Biochemist: The target is a bacterial bifunctional riboflavin kinase/FMN adenylyltransferase, with this sequence: MAGPPYRVSGTVVQGDGRGRRIGFPTANLETWPRQVLPANGVYACWAGLADRAAPHPAVVNIGVRPTFGGQSMTVEAHLIHFAGDLYGQTLALDFVQRLRGEQRFAGIEALVAQIANDREAAQQTLASL

The starting design is a 63-residue minibinder: LKDDTAIVYIYVKQGKTESYLADLEVPKTEKEKDIKKKLKKVAKAVKKIFDGAEIELSYQVEN

Backbone model:
Amino acid sequence: MAGPPYRVSGTVVQGDGRGRRIGFPTANLETWPRQVLPANGVYACWAGLADRAAPHPAVVNIGVRPTFGGQSMTVEAHLIHFAGDLYGQTLALDFVQRLRGEQRFAGIEALVAQIANDREAAQQTLASL
Amino acid sequence: LKDDTAIVYIYVKQGKTESYLADLEVPKTEKEKDIKKKLKKVAKAVKKIFDGAEIELSYQVEN
């Protein structure tokens, strides 16, 4: 579908509101139930945060995850080289490029390589703008 | 092909929260100790990719 880049906004949520561990910030976004999401996959995105003037590069996963009694759609943002507390903040995600669909991995070497490649591809895509 | 594999859903734990990481296919005959050994290697590698973050992995196996 042609058109402007999609923007998805949501609040970073955690279970009981305790802090986060440093060096691996993952944001689960609570989004509007009827907001149109891009197809399942891994994306390069710009993440806008209220306390930062410039957007931050991110790898974002849109997928379906098992839960008790069913499955739910998730938007999980991983900010590249980010140090800081995302808890309770609102993120605005600008979807720049779909990097790949969801994958199952036959071995841990392929899994690790793909995670590293996703981070690298997102950085390269976003830097070329 | 699919009759001889199981799916391991891998999650990253930080405190009381879990975030999905990836699906890993393993033989249905894979022992739990070997799955855990694989996950230790994944944790080590993910830590390096994300600048030395302290992480813990958890998993769920689907038949």

Where does it sit?

Structural biologist: Its second strand makes backbone hydrogen bonds with target F105, while its helix lies against target I108, V112, I115, A116 and R119. Every structure here, and every gain, loss or tie, is a computed estimate rather than a measurement. Mutations are in the binder, and the residues they touch are the target's. Each variant is compared with its parent, the best design so far.

Biochemist: Take A to N at position 22, L to V at 24 and E to D at 54. What do the originals touch?

Structural biologist: On the second strand, A22 meets F105 and L111, and L24 meets F105, G107 and I108. E54, in a loop, grazes I22. The variant underperforms badly in silico, with no reliable placement on the target. A polar amide and a shorter side chain may both suit this hydrophobic patch poorly.

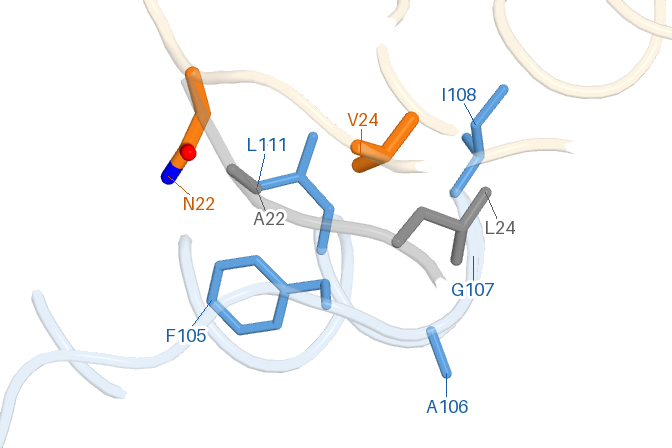
L to V at 24 and A to N at 22 near target F105, I108 and L111, with old side chains gray, new ones orange and target residues blue. Only one of the repeated predictions is pictured each time, with dashes for its possible hydrogen bonds; the description keeps to bonds found in a majority of the models.

Biochemist: What about D to P at position 51?

Structural biologist: This loop aspartate hydrogen-bonds to H81 and forms a salt bridge with R119. The variant is level with the parent, which stays. Proline makes no lasting contact, so those polar links seem dispensable, perhaps because water competes for them.

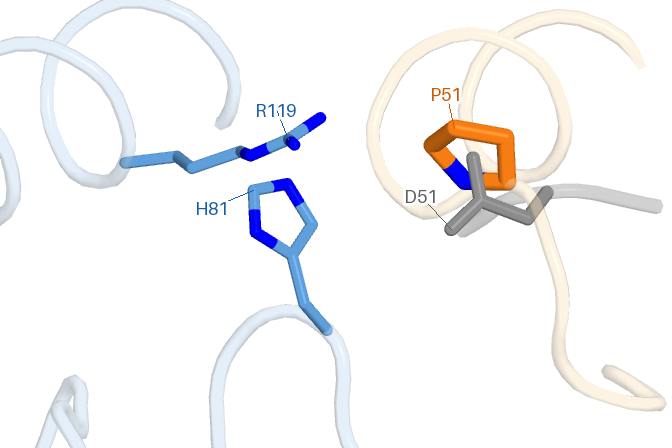
D to P at 51, with target H81 and R119.

Biochemist: And S to A at position 19, L to F at 24 and E to P at 54?

Structural biologist: S19, on the second strand, rests against T26; L24 and E54 sit as before. This underperforms by a wide margin, and its binding mode is unresolved. Phenylalanine could crowd the patch, but the lost hydroxyl or the rigid proline could also matter.

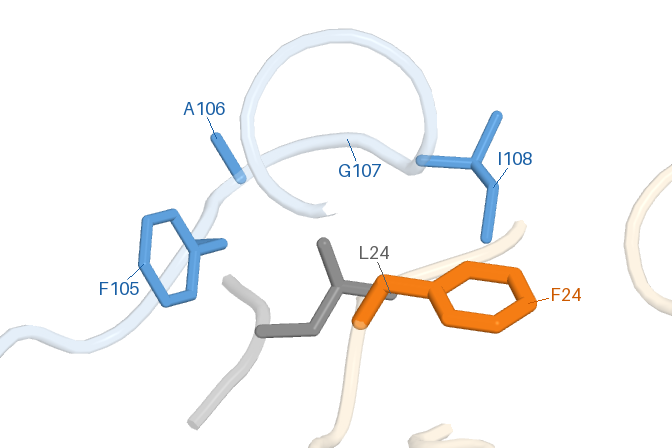
L to F at 24, with target F105, G107 and I108.

Biochemist: How about Y to M at position 20 with A to K at 22?

Structural biologist: Y20 lies against R65 from the second strand, and A22 faces F105 and L111. The pair falls far below the parent, leaving no trustworthy pose. Plausibly the ring is missed, or a long, charged lysine fits badly where a methyl group sat.

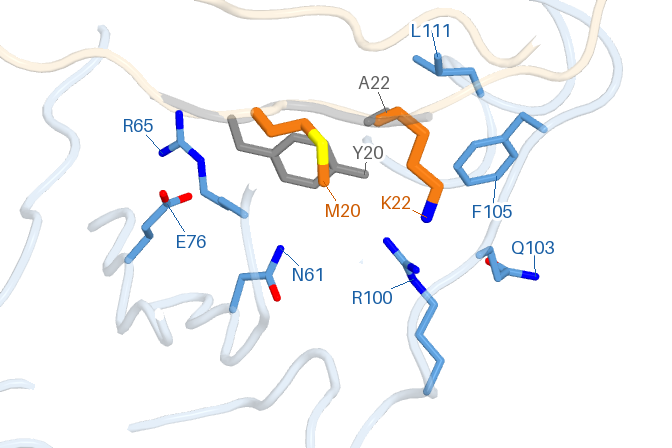
Y to M at 20 and A to K at 22, overlaid on the parent's pose, with target R65, F105 and L111.

Biochemist: Suppose we change only I to M at position 49.

Structural biologist: From the helix, I49 contacts I115, A116 and R119, and its backbone hydrogen-bonds to R119. Methionine underperforms in silico, and its placement is uncertain. Both are hydrophobic, so I infer that isoleucine's compact, branched shape matters.

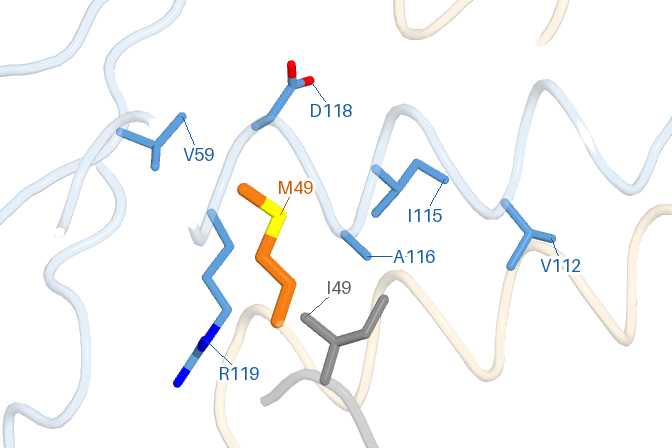
I to M at 49, with target I115, A116 and R119.

Biochemist: What of L to M at position 24 with D to E at 51?

Structural biologist: L24 covers F105, G107 and I108, while D51 links to H81 and R119. The variant underperforms. M24 loses F105, and E51 keeps H81 but drops the salt bridge, though binder Q14 gains G23 and binder V42 gains L111. Since proline is tolerated at 51, I suspect the methionine, without being able to isolate it.

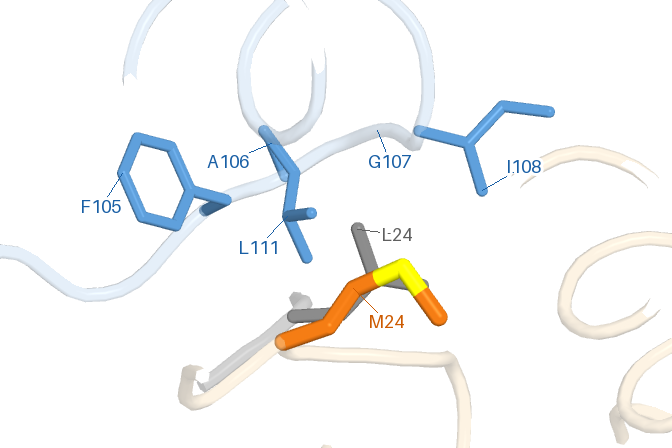
L to M at 24, with target F105, G107 and I108.

Biochemist: Consider T to V at position 17, S to T at 19 and Q to F at 60.

Structural biologist: On the second strand, T17 only brushes target Q14 and G15, and S19 touches T26. Q60, on the third strand, has no regular partner. Together the mutations outperform the parent in silico, and this variant replaces it. The pose shifts: V17 nestles against V12, P25 and Y87, T19 meets E76, and F60 lies on P66. Burying more nonpolar surface probably helps, though the credit is shared.

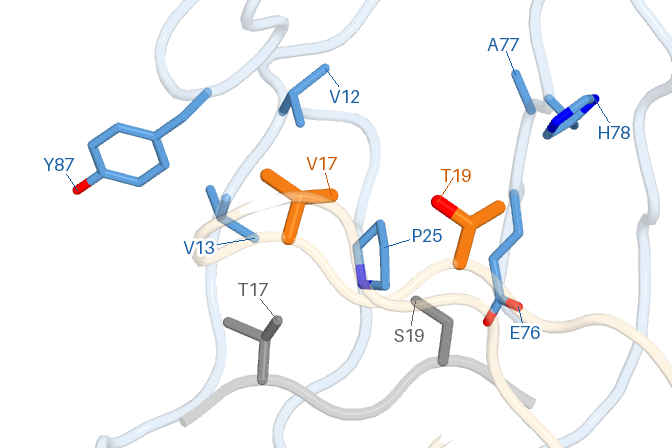
S to T at 19 and T to V at 17, with target V12, P25, E76 and Y87.

Biochemist: From there, Y to L at position 9 and L to Q at 24?

Structural biologist: Y9, on the first strand, contacts P66, and L24 now reaches L111 as well as F105, G107 and I108. The variant underperforms severely and has no dependable pose. Aromatic rings stack well on proline, and glutamine brings polarity into a greasy patch, so either change could be responsible.

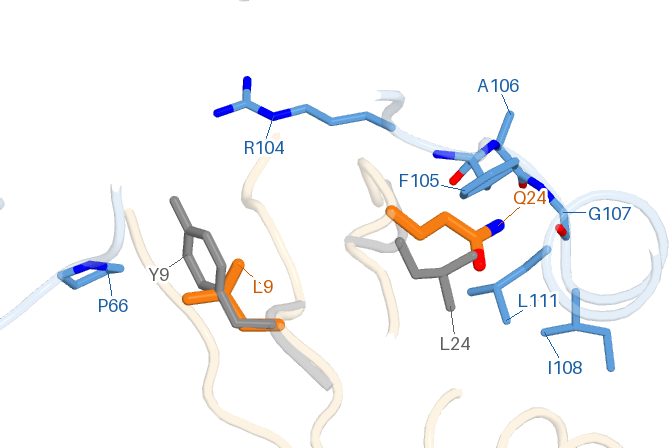
L to Q at 24 and Y to L at 9, overlaid on the parent's pose, with target P66, F105 and I108.

Biochemist: And I to Y at position 49?

Structural biologist: In this parent, I49 sits against I115, A116 and R119. Tyrosine underperforms. It keeps I115 and A116 and makes a backbone hydrogen bond to R119, but binder L24 loses L111. The bulky ring may nudge the binder away; as with methionine, shape seems to count.

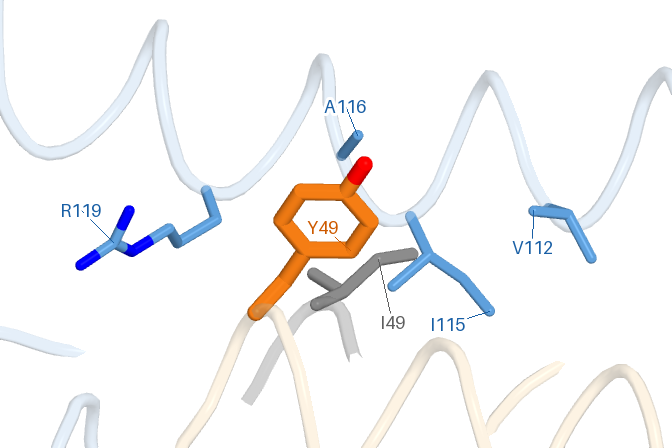
I to Y at 49, with target I115, A116 and R119.

Biochemist: What does E to D at position 25 do?

Structural biologist: E25, on the second strand, leans on R104 and shares a backbone hydrogen bond with F105. The shorter acid underperforms in silico. D25 keeps that bond and forms a salt bridge with R104, while binder D23 loses its own. Binder T19 also loses E76, and binder E18 gains target F24. The bridge has merely moved, and glutamate's longer chain may fit better along the arginine.

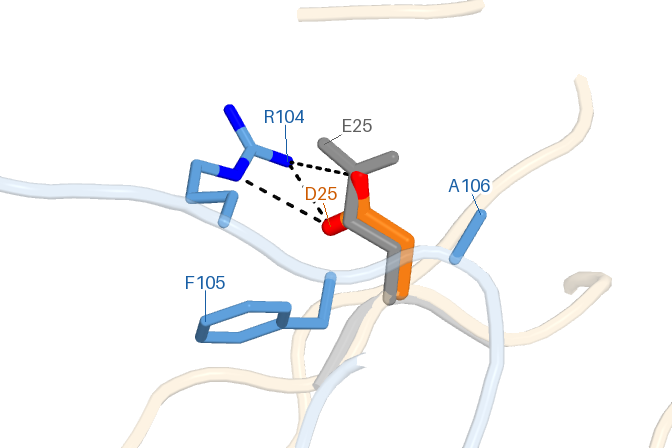
E to D at 25, with target R104 and F105.

Biochemist: Take T to S at position 19, L to M at 57 and F to E at 60.

Structural biologist: T19 touches E76 and F60 touches P66, while L57, on the third strand, has no consistent contact. This combination underperforms. S19 retains E76, M57 stays unengaged, and E60 only skims R21. Binder Y9 loses P66 and binder L24 loses L111. Stripping the aromatic cover from P66 is a likely cost, though not a separable one.

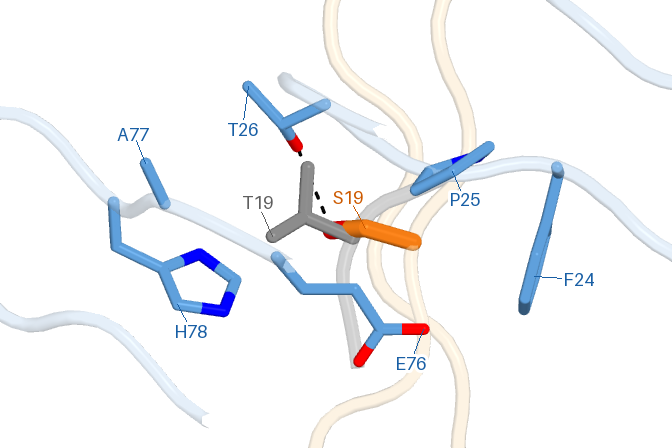
T to S at 19, with target T26, E76 and H78.

Biochemist: How does I to W at position 10 fare?

Structural biologist: I10, on the first strand, makes only glancing contact with L111. Tryptophan underperforms heavily, with no credible docking. So small a contact explains little; the large ring may disturb the binder's own packing.

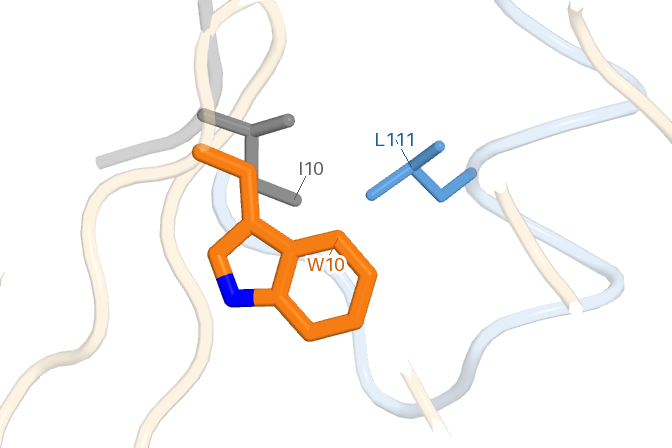
I to W at 10, with target L111.

Biochemist: What about Q to I at position 14 and A to Q at 53?

Structural biologist: In the current pose, neither Q14 on the first strand nor A53 in the loop holds a target contact. The pair outperforms the parent and is carried forward. I14 remains unengaged, Q53 just reaches F82, and binder V17 gains L86. These contacts hardly account for the gain; isoleucine's preference for strands might contribute.

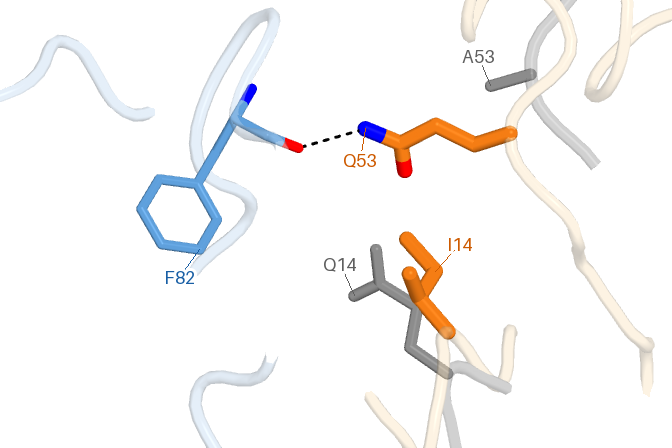
Q to I at 14 and A to Q at 53, with target F82.

Biochemist: On that parent, E to N at position 18 and Y to E at 20?

Structural biologist: E18, on the second strand, lightly touches R20, R21, I22 and E76. Y20 lies against N61, R65 and E76, with a backbone hydrogen bond to E76. In silico the variant underperforms sharply, and its position cannot be pinned down. Losing the ring may again be costly, and an acid at 20 could repel E76.

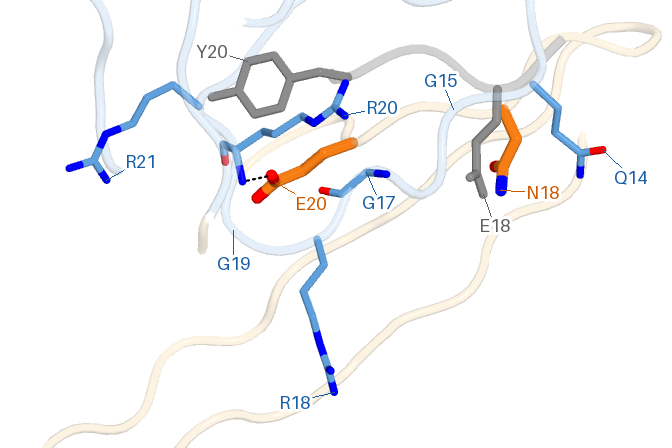
E to N at 18 and Y to E at 20, with target R18, R20 and R21.

Biochemist: Then Y to I at position 9, Y to N at 20 and E to Y at 25?

Structural biologist: Y9 covers P66, Y20 spans N61, R65 and E76, and E25 meets R104 and F105. The result is far below the parent, without a convincing pose. Both original rings and the acid beside R104 go at once, so any of these losses could explain it.

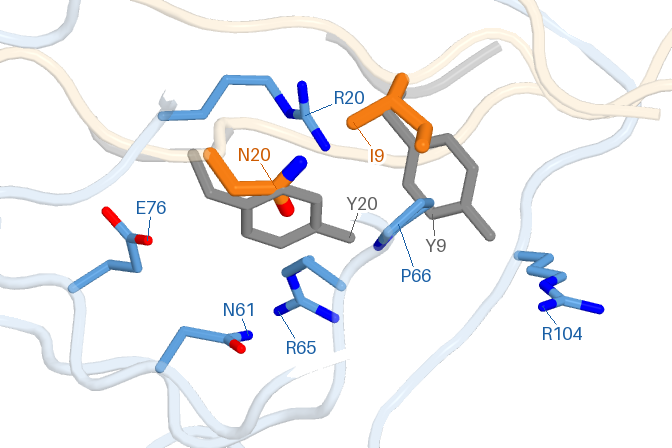
Y to N at 20 and Y to I at 9, overlaid on the parent's pose, with target N61, R65, P66 and E76.

Biochemist: And Y to T at position 9 with F to P at 50?

Structural biologist: Y9 rests on P66, and F50, in the helix, rests on R119. The variant underperforms drastically, with no settled binding mode. Proline lacks a backbone NH and may distort the helix, while both mutations remove aromatic surface.

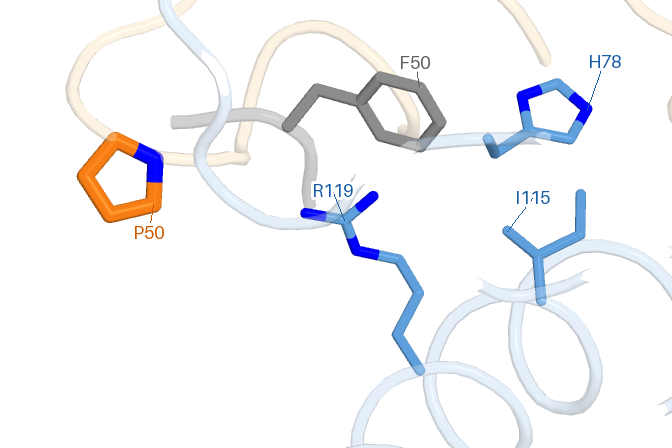
F to P at 50, overlaid on the parent's pose, with target H78, I115 and R119.

Biochemist: What happens with D to T at position 23?

Structural biologist: D23, on the second strand, lies against R104, forms a salt bridge with it and shares a backbone hydrogen bond with F105. Threonine outperforms it in silico and is kept. T23 retains the packing and backbone bond, while binder E25 takes over the salt bridge. Binder Y9 gains R65 and binder Y11 gains I22, although binder A22 loses F105. Threonine probably suits the strand better, and one acid seems enough for R104.

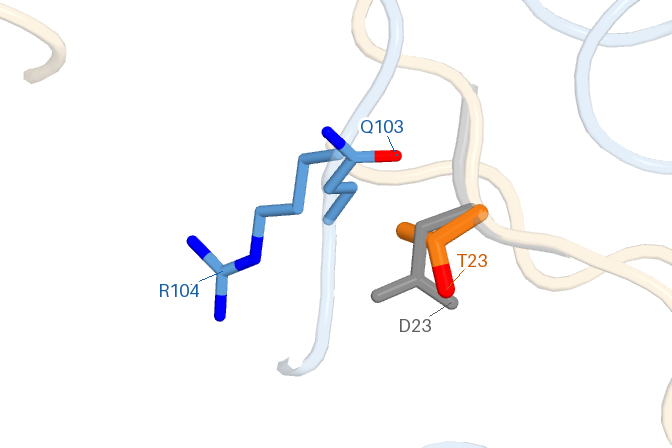
D to T at 23, with target Q103 and R104.

Biochemist: Which design is best overall?

Structural biologist: That one, carrying I14, V17, T19, T23, Q53 and F60: LKDDTAIVYIYVKIGKVETYLATLEVPKTEKEKDIKKKLKKVAKAVKKIFDGQEIELSYFVEN

It far outperforms the starting design in silico, with a confidently predicted interface in which Q53 hydrogen-bonds to the backbone of target F82.

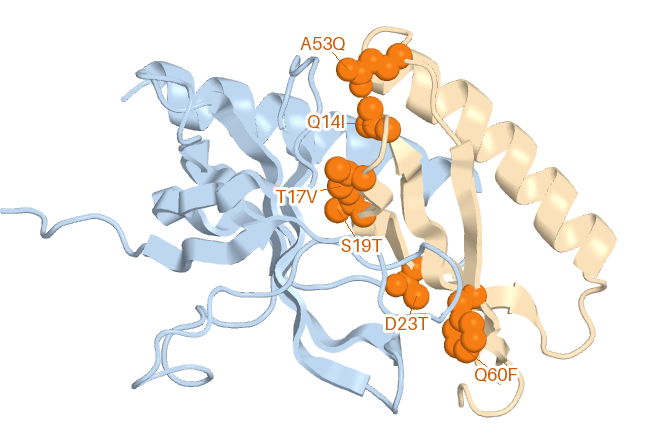
The final complex, with the target pale blue, the binder pale orange and side chains that differ from the start as orange spheres.

Biochemist: So what does this target want from a binder?

Structural biologist: The predictions favor a strand whose backbone pairs with target F105, with threonine at 23 and glutamate at 25 beside target R104. They favor closely fitting hydrophobic residues along target I108 to A116: alanine at 22, leucine at 24 and isoleucine at 49, with phenylalanine at 50 against R119. Further along, they favor valine at 17 against target V12, L86 and Y87, threonine at 19 by E76, and aromatic rings at 9, 20 and 60 around R65 and P66. Only the preferences at 10, 23, 25 and 49 rest on single mutations; the others are inferred from combinations. The charge at 51 appears optional. The predictions argue against extra bulk at 10 or 49, polar residues at 22 or 24, proline at 50 in the helix, and giving up the tyrosines at 9 and 20.